A tryptophan in a short loop between helices was the most distinctive residue of the site studied on L-rhamnose mutarotase from Alphaproteobacteria. A proline and a glutamate followed it, with arginines further along the helix. The binder was an antibody Fv, numbered sequentially along VH and VL. Every structure and every effect on binding described here came from a structure prediction model and its assessment of the interface, and none was measured.

Target sequence: MGDLGLHVSGFVLRVRPGKTEEYKRRHAEIWPEMLRALRASGVVSYDIFLNEPNRMVFGHLFRRHALDPNVPEDPVIIRWRGYMADVLEMAGDQPLREPLEHVFHMEFDTGVHPDAVRDA

Starting design: VH: QVQLQQPGAELVKPGASVKLSCKASGYTFTDYAMNWVKQRPGQGLEWIGNINALIRFTHYNEKFKNKATLTVDTSSSTAYMQLSSLTSDDSAVYYCANLYGSEVYWGQGTLVTVSA VL: DIVMTQAAPSVPVTPGESVSISCRSSKSILDPLGYYSLYWFLQRPGQSPQLLIYRASERASGVPDRFSGSGSGTAFTLRISRVEAEDVGVYYCLQDYESPYTFGAGTKLELK

Structure prediction before any mutation:
């Protein structure tokens, strides 16, 4: 899957009871430095989907490269994690993260990003 | 050097609409929300709303939700605010601004005058 | 909506004196990381607002050290030591803790 230099990951996080509106608000007001940090880490695109009845959010992101475990995490990412700790269910000092198995990929030869046509 | 360029004045008739522009330069336009602020002559500042160019999300002060429409054109790094159904109460200076931590930049404002 | 109250509409001052300008929020504006989401702006006659203080106490670049901000809970203060003629204008506080962002009504600093 990484032959074109793109790496996909999927995961689930759980939002604390009563916190789904705050979760949405914080992403709508995402920090400029968080956008810069995501770009610098190689993120190409990132979608988050909410299943509100079960308080689940599904992350789907593409990166240009696999994360290097020898490169220190951006301090902005660490701050964002701390900022989000009161709205996400946690495992220690990190969000309780459930990785998803990638089971299907298809791409038409159009050059259109998967989410680029949501307003068309 | 960050600049937010706004036209100086707009003269419009009651009942019409006007579309105000704010052209940004000197920073990555898509990293920040653009805020719009109203100031009537001799009065204080009122936040109208903001729009984030990258995630295309808008927030409106409820007072202005049926008055103002915020849009962006990322290819020209320009934010727009359309004001509809103009009345004399809409006569004011309208600023665009980045308002985030130490990264605060104001346009020079556009004076909108609503006159028959 | 969070109401930002600046109780004094104007404050007369003699050059060289020190003054304080107050702003009060109707609820806490302390974010989860421990920063107050509070700005102070100066608007000089005929000009756009200028940032003085952010996060209640952090001085913006290029702002003289005679300007300082403080506060805790819901009460915030802008202090101007050794006021100069160029400090004349209207001072506004702003919260960006939650939408809608709200300004105080402003406090006009006037020379006696």
């Amino acid at each position: 899957m990484g032959d074109l230099g793109l790496h996909v990951s999927g995961f689930v996080l759980r939002v604390r009871p009563g916190k789904t509106e705050e979760y949405k608000r914080r992403h709508a007001e995402i920090w400029p430095e968080m956008l810069r940090a995501l770009r610098a880490s190689g993120v190409v695109s990132y979608d988050i989907f909410l299943n509100e009845p079960n308080r689940m959010v599904f992350g789907h992101l593409f990166r240009r490269h696999a994360l290097d475990p020898n490169v220190p995490e951006d301090p902005v990412i660490i701050r964002w994690r701390g900022y989000m700790a009161d709205v996400l269910e946690m495992a220690g000092d990190q969000p309780l993260r459930e990785p998803l198995e990638h089971v299907f990929h298809m791409e038409f030869d159009t050059g259109v990003h998967p989410d680029a046509v949501r307003d068309a | 050097q960050v600049q937010l360029q706004q036209p100086g004045a707009e003269l419009v008739k009651p009942g019409a609409s006007v579309k105000l522009s704010c052209k940004a330069s000197g920073y990555t336009f898509t990293d920040y929300a653009m805020n719009w602020v109203k100031q009537r002559p001799g009065q204080g500042l009122e936040w109208i709303g903001n729009i984030n160019a990258l995630i295309r999300f808008t927030h409106y002060n409820e007072k202005f939700k049926n008055k103002a429409t915020l849009t962006v054109d990322t290819s020209s790094s320009t934010a727009y605010m359309q004001l509809s159904s103009l009345t004399s109460d809409d006569s004011a200076v309208y600023y665009c601004a980045n308002l985030y931590g130490s990264e605060v930049y104001w346009g020079q404002g556009t004076l909108v005058t609503v006159s028959a | 909506d969070i109401v930002m109250t600046q109780a004094a509409p104007s404050v007369p001052v003699t050059p060289g004196e020190s003054v304080s300008i107050s702003c009060r929020s109707s609820k806490s504006i302390l974010d989860p990381l421990g920063y107050y989401s509070l700005y102070w702006f100066l608007q000089r006659p005929g000009q756009s607002p200028q940032l003085l203080i952010y996060r209640a106490s952090e001085r913006a670049s290029g702002v003289p050290d005679r300007f300082s901000g403080s506060g805790s809970g819901t009460a915030f203060t802008l202090r101007i030591s050794r006021v100069e003629a160029e400090d004349v204008g209207v001072y506004y506080c702003l919260q960006d803790y939650e939408s809608p962002y709200t300004f105080g009504a402003g406090t006009k600093l006037e020379l006696k």

In the starting complex, VH Tyr100 lay across target Trp31, Pro32 and Glu33, and VH Asp31 formed salt bridges with target Arg36 and Arg39. CDR-H2 covered target Ala28 and Leu35, while CDR-L1 reached target Trp31, Tyr83 and Asp86. Each mutant was built on, and compared with, the best design so far, called the baseline.

The first mutant, VH p.Tyr100Glu, replaced the CDR-H3 ring that packed against target Trp31, Pro32 and Glu33 and hydrogen-bonded to Glu33. Predicted affinity fell sharply. The complex could not be modelled with confidence. Glutamate lacks a broad face for packing and would bring a negative charge close to target Glu33, both plausible causes of the loss.

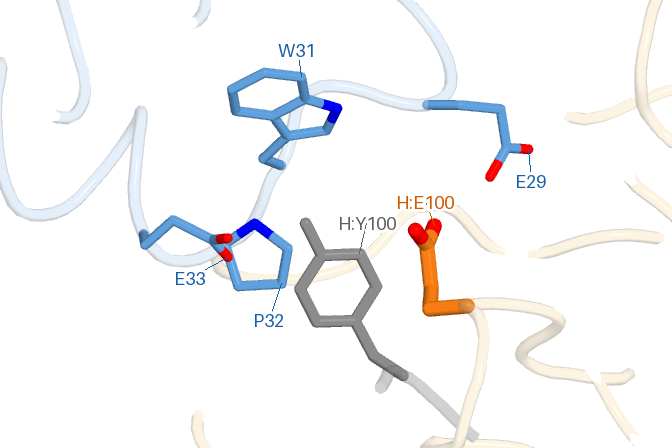
VH p.Tyr100Glu is shown with target Glu29, Trp31, Pro32 and Glu33, with the old side chain gray, the new one orange and the target residues blue. Dashes in these pictures mark polar contacts in a single prediction; the discussion ignores those that don't recur across predictions.

VH p.Tyr100Arg + VL p.Pro32Phe + VL p.Ser99Phe changed the same tyrosine, a CDR-L1 proline resting on target Tyr83 and Asp86, and a CDR-L3 serine that grazed target Glu29. The combination was far inferior by the score. No reliable binding mode emerged. Arginine could in principle pair with target Glu33, but any such benefit may have been outweighed by losing the ring or by fitting two bulky phenylalanines into VL.

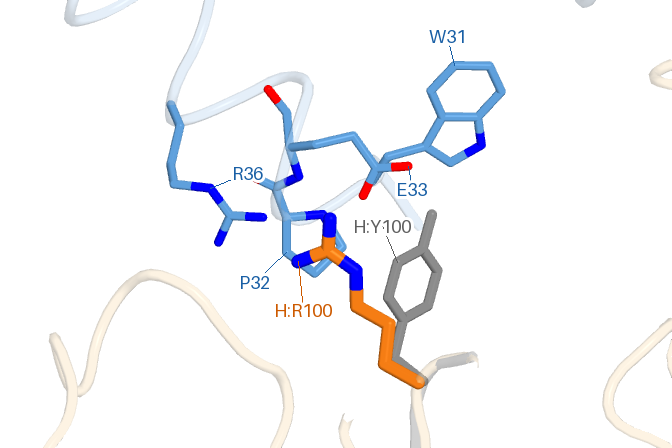
VH p.Tyr100Arg is laid onto the earlier design's pose, beside target Trp31, Pro32, Glu33 and Arg36.

VH p.Tyr100Gly removed the side chain that lay on target Trp31, Pro32 and Glu33 altogether. This swap was predicted to be severely damaging. The placement of the antibody became uncertain. Since glycine introduces no charge, the missing packing and hydrogen bond probably sufficed to explain the result, although a more flexible loop could have contributed.

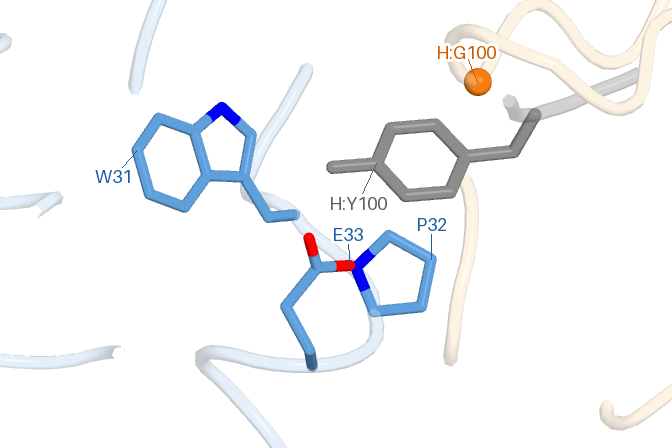
VH p.Tyr100Gly is shown near target Trp31, Pro32 and Glu33.

In VH p.Ile55Val + VH p.Phe57Tyr + VL p.Leu33Phe, the two original VH residues had packed on target Ala28, and the VL leucine on target Trp31 and Tyr83. Predicted affinity dropped steeply, and the starting design remained the baseline. No trustworthy pose was obtained, so the swaps could not be judged separately. Each was chemically conservative, which suggested that at least one of these nonpolar contacts was sensitive to side-chain size or shape.

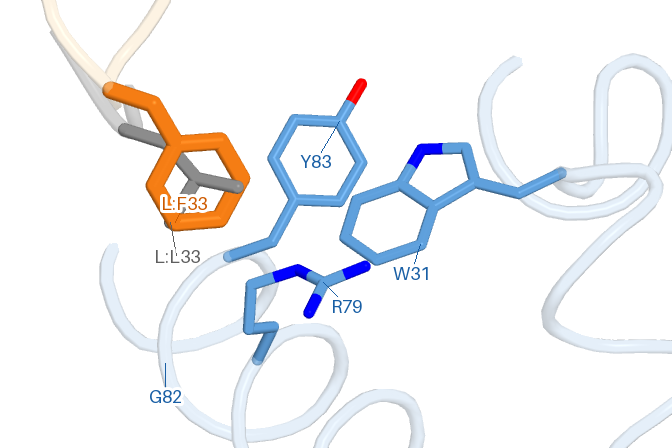
VL p.Leu33Phe is shown among target Trp31, Arg79, Gly82 and Tyr83.

VH p.Tyr32His altered a CDR-H1 residue that packed on target Pro32 and hydrogen-bonded to target Arg36. The swap was predicted to be advantageous, and the mutant became the baseline. Histidine kept the proline contact but lost the hydrogen bond, and VH Glu103 now sat near the like charge of target Glu33. Neither change accounted for the gain, though a smaller ring evidently sufficed for packing here.

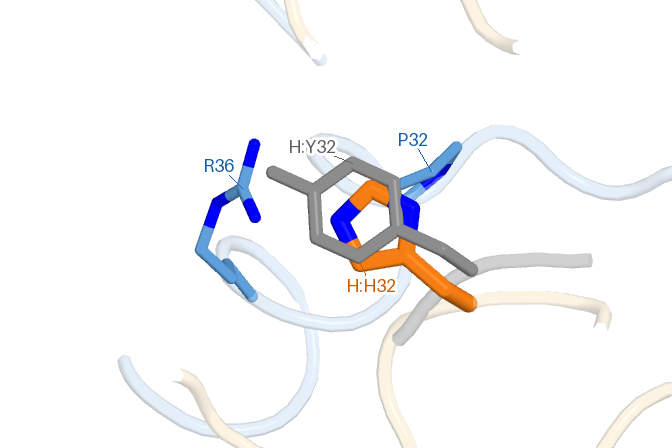
VH p.Tyr32His is shown beside target Pro32 and Arg36.

VH p.Asn52Gln + VH p.Gly101Leu + VH p.Val104Thr involved one CDR-H2 and two CDR-H3 positions, none in steady contact with the target. Predicted affinity rose, and all three swaps were carried forward. VH Gln52 brushed target Leu35, VH Leu101 and Thr104 still made no lasting contact, and VH Asp31 gained packing on target Pro32. A subtle reseating of the loops was a possible explanation, but no single swap could be credited.

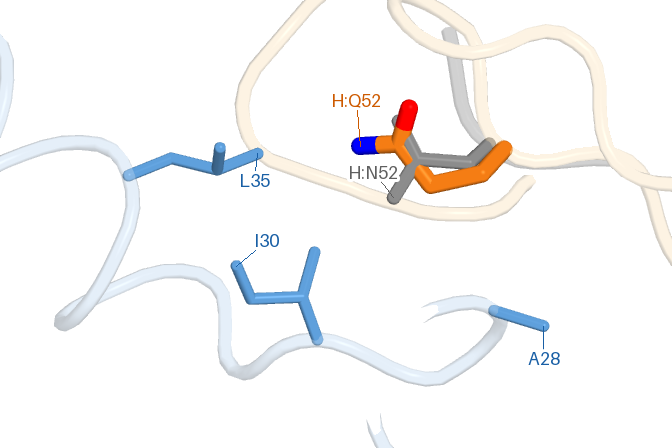
VH p.Asn52Gln is shown with target Ala28, Ile30 and Leu35.

VH p.Ile55Leu exchanged the isoleucine packed against target Ala28 for its isomer. The mutant was superior by the score and took over as the baseline. Leucine left Ala28 and made only light contact with target His27 and Ile30. These contacts did not explain the improvement, although branching further from the backbone may have let the side chain fit more easily.

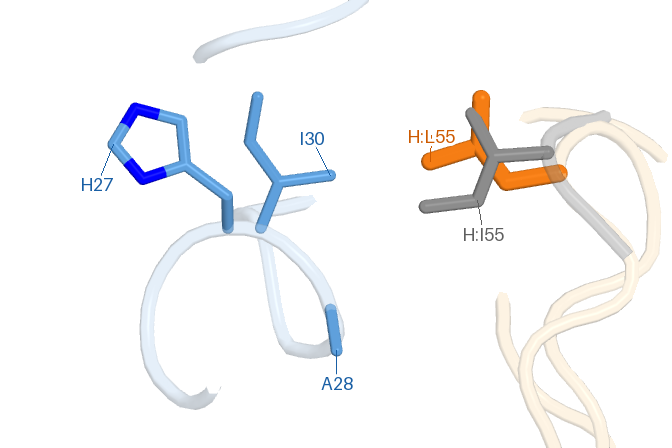
VH p.Ile55Leu is shown next to target His27, Ala28 and Ile30.

VH p.Ser102Asp put a negative charge at a CDR-H3 position with no stable target contact. It was predicted to be tolerated, with no clear gain, and was not kept. The aspartate also stayed clear of the target, which probably explained why its charge mattered little.

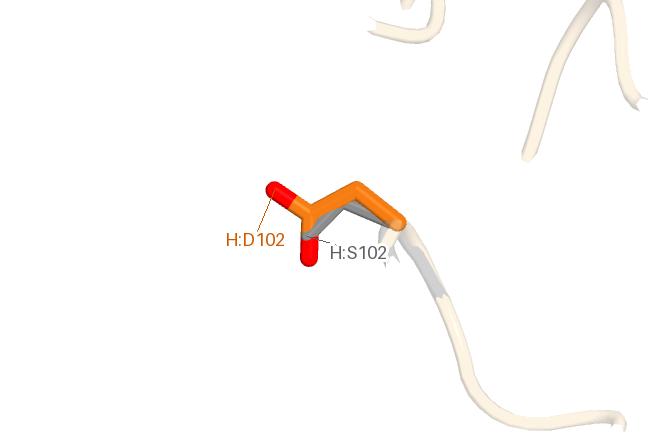
VH p.Ser102Asp is shown, with no target residue close enough to be drawn.

VH p.Tyr100Trp enlarged a ring that, in the current baseline, packed on target Pro32 and Glu33 and hydrogen-bonded to Glu33. Predicted affinity was essentially unchanged, and tyrosine was retained. Tryptophan preserved those interactions and also reached target Trp31. Like tyrosine, it combines a flat aromatic face with a hydrogen-bond donor, which was the likely reason it could stand in where glutamate and glycine could not.

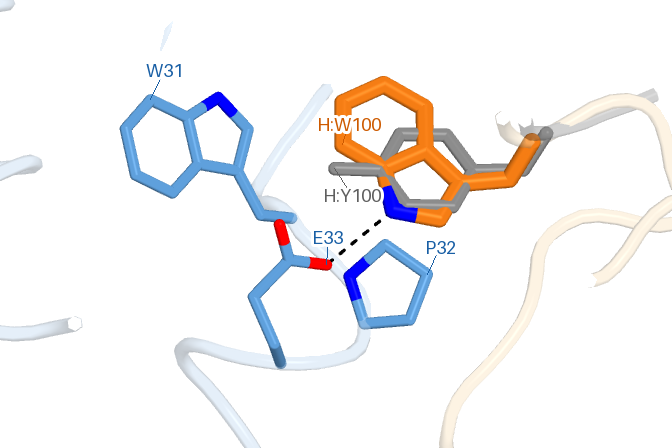
VH p.Tyr100Trp is shown against target Trp31, Pro32 and Glu33.

VH p.Tyr100Trp + VH p.Ser102Asp + VL p.Tyr97Leu joined the two preceding swaps, at the ring on target Pro32 and Glu33 and at the noncontacting serine, to one at a CDR-L3 tyrosine that skimmed target Arg25. This mutant was much inferior by the score. The pose shifted, and VH Trp100 still packed on target Pro32 and Glu33 but made no hydrogen bond. VH Asp102 and VL Leu97 had no steady contacts. The lost bond may have been either a cause or a consequence of the shift.

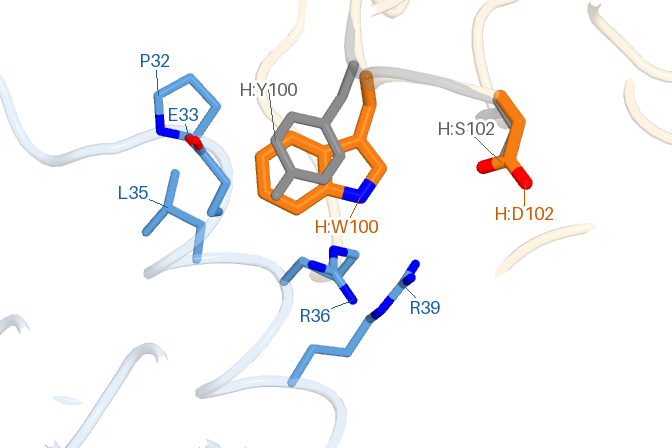
VH p.Tyr100Trp + VH p.Ser102Asp is shown with the old binder laid onto the new pose, near target Pro32, Glu33, Leu35, Arg36 and Arg39.

VH p.Tyr100Trp + VH p.Ser102Asp + VL p.Leu30Lys combined the same VH pair with a swap at a CDR-L1 leucine that did not consistently touch the target. A large fall in predicted affinity followed. The model found no convincing pose. The VH pair, common to this mutant and the previous one, may have been incompatible within the loop, but it was never tested alone, and the lysine could also have been responsible.

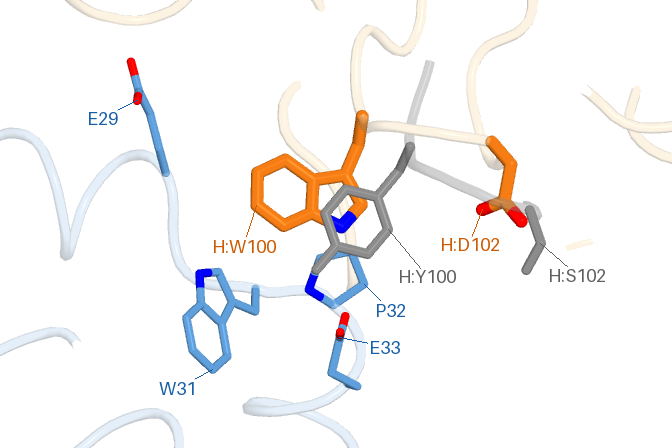
VH p.Tyr100Trp + VH p.Ser102Asp is shown near target Glu29, Trp31, Pro32 and Glu33.

VL p.Tyr97Leu was then made by itself, at the tyrosine in marginal contact with target Arg25. The mutant was level with the baseline by the score and was not adopted. Leucine touched the arginine just as lightly, so the ring appeared dispensable. Each swap in the earlier triple mutant containing VL Leu97 had thus been tolerated alone, and the predicted damage arose only in combination.

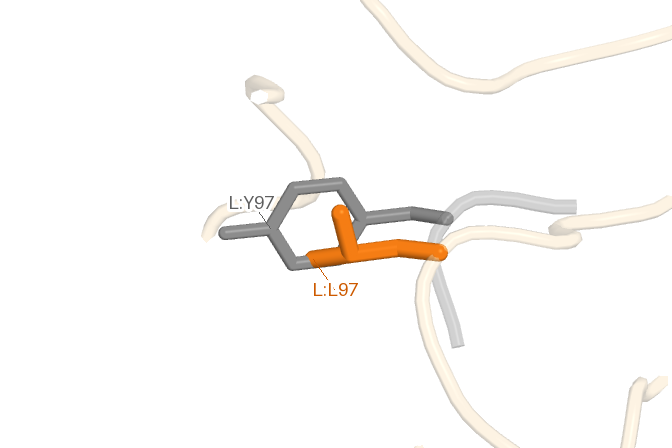
VL p.Tyr97Leu is shown, with no target residue near enough to appear.

VH p.Thr58Ile + VL p.Tyr97Leu + VL p.Tyr101Lys changed the tyrosine beside target Arg25 along with two residues lacking steady target contacts. The set was predicted to be tolerated, and the baseline stood. VL Leu97 again grazed target Arg25, while VH Ile58 and VL Lys101 stayed off the target. Their peripheral location probably allowed such marked changes in chemistry.

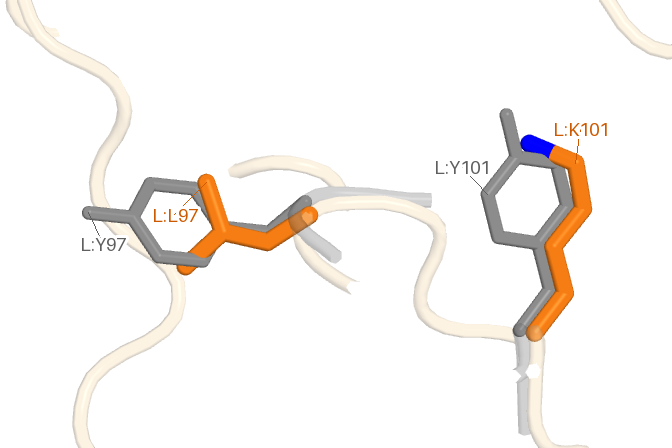
VL p.Tyr97Leu + VL p.Tyr101Lys is shown, with no target residue within drawing distance.

VH p.Tyr100Arg + VH p.Glu103Leu + VL p.Tyr97Trp replaced the ring on target Pro32 and Glu33, a glutamate that by now formed a salt bridge with target Arg36, and the tyrosine near target Arg25. The model predicted the combination to be highly damaging. It yielded no dependable complex. Removing both the ring and the salt bridge from CDR-H3 was a likely cause, though the individual effects were not resolved.

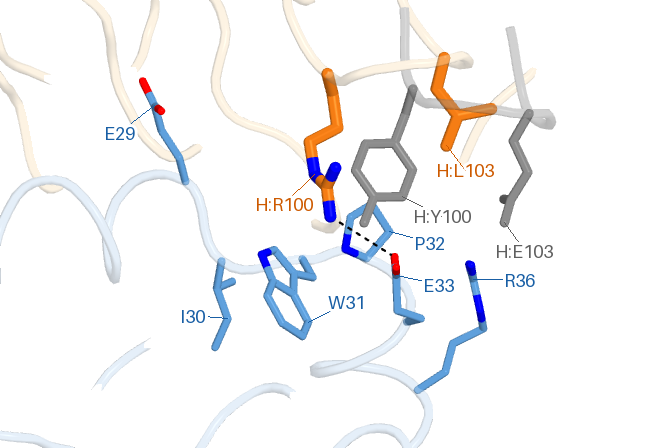
VH p.Tyr100Arg + VH p.Glu103Leu is shown with target Trp31, Pro32, Glu33 and Arg36 and their neighbors.

VH p.Tyr100Ser kept a hydroxyl group but removed the ring that packed on target Pro32 and Glu33 and positioned the hydrogen bond to Glu33. Predicted affinity fell substantially. Serine made only glancing contact with target Pro32, and a backbone hydrogen bond gained between VL Tyr97 and target Arg25 did not compensate. The short side chain apparently could neither cover the proline nor carry its hydroxyl to the glutamate.

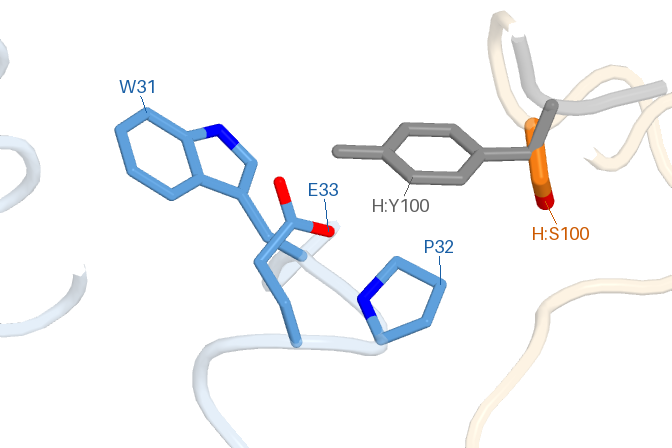
VH p.Tyr100Ser is shown facing target Trp31, Pro32 and Glu33.

VH p.Asp31Ser + VH p.Phe57Ser + VH p.Tyr100Leu affected all three VH loops. The aspartate had packed on target Pro32 and Arg36 and paired with Arg36 and Arg39, the phenylalanine had covered target Ala28, and the tyrosine had engaged target Pro32 and Glu33. By the score, the mutant was greatly inferior. It adopted a different pose, in which VH Ser31 brushed target Ile30 and Leu35, VH Ser57 made no steady contact, and VH Leu100 packed only on target Pro32. Losing charge pairing and aromatic packing together probably left too little to hold the original orientation.

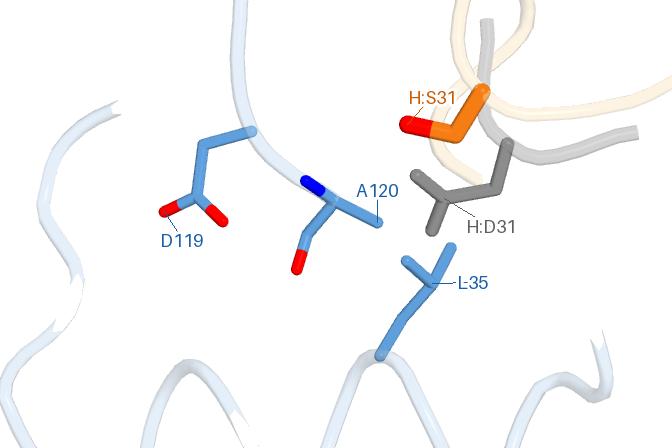
VH p.Asp31Ser is shown with the old binder laid onto the new pose, alongside target Leu35, Asp119 and Ala120.

VH p.Gln52Pro replaced the CDR-H2 glutamine that lightly touched target Leu35. The swap was predicted to be strongly damaging and was discarded. Proline grazed target Ala28 instead, and VH Leu55 moved to pack on that alanine. Because asparagine and glutamine had both been accommodated with little target contact, the loss more likely reflected proline's constraint on the loop backbone than a missing interaction.

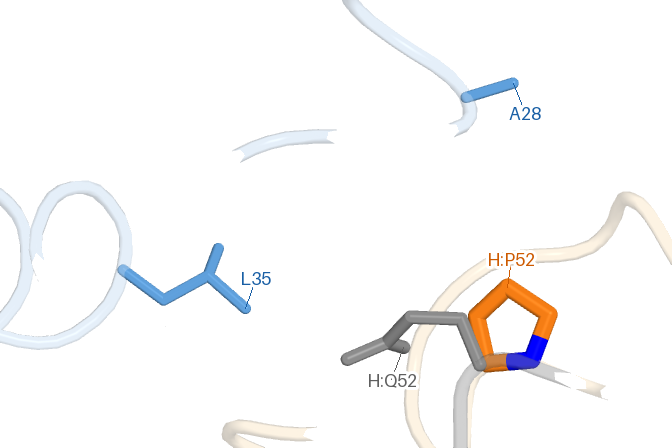
VH p.Gln52Pro is shown with target Ala28 and Leu35.

The best design overall carried VH p.Tyr32His + p.Asn52Gln + p.Ile55Leu + p.Gly101Leu + p.Val104Thr, with VL unchanged. It was far superior to the starting design by the score, and its interface was predicted with confidence.

Final design: VH: QVQLQQPGAELVKPGASVKLSCKASGYTFTDHAMNWVKQRPGQGLEWIGNIQALLRFTHYNEKFKNKATLTVDTSSSTAYMQLSSLTSDDSAVYYCANLYLSETYWGQGTLVTVSA VL: DIVMTQAAPSVPVTPGESVSISCRSSKSILDPLGYYSLYWFLQRPGQSPQLLIYRASERASGVPDRFSGSGSGTAFTLRISRVEAEDVGVYYCLQDYESPYTFGAGTKLELK

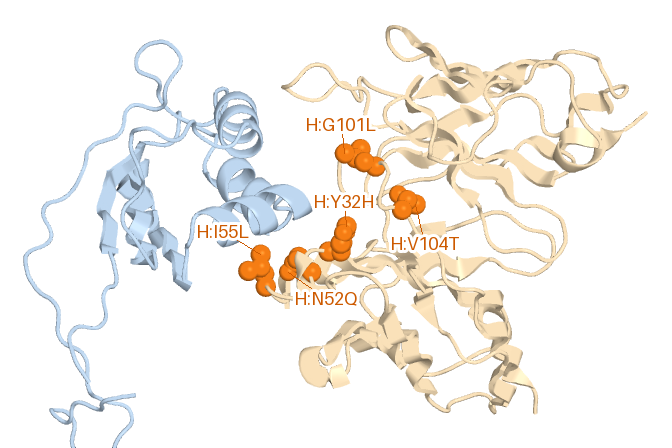
The whole final complex is shown with the target pale blue, the binder pale orange, and the side chains that differ from the start as orange spheres.

Taken together, the predictions favored a large aromatic hydrogen-bond donor, tyrosine or tryptophan, at VH position 100, packing on target Pro32 and bonding to target Glu33. Around it, the preferred interface had acidic VH Asp31 and Glu103 facing the target's Arg36 and Arg39 patch, VH His32 on target Pro32, and the rings of VH Phe57 and His59 over target Ala28. Nonpolar VL Pro32 and Leu33 covered target Tyr83, with the leucine also reaching target Trp31. Of these supporting positions, only VH 32 was tested by a single swap, so the needs of the others were inferred mainly from their contacts. Leucine was preferred to isoleucine at VH 55, while VH 102 and VL 97 each accepted a different side chain. The predictions argued against small or acidic residues at VH 100, against proline at VH 52, and against assuming that swaps tolerated separately would be tolerated together.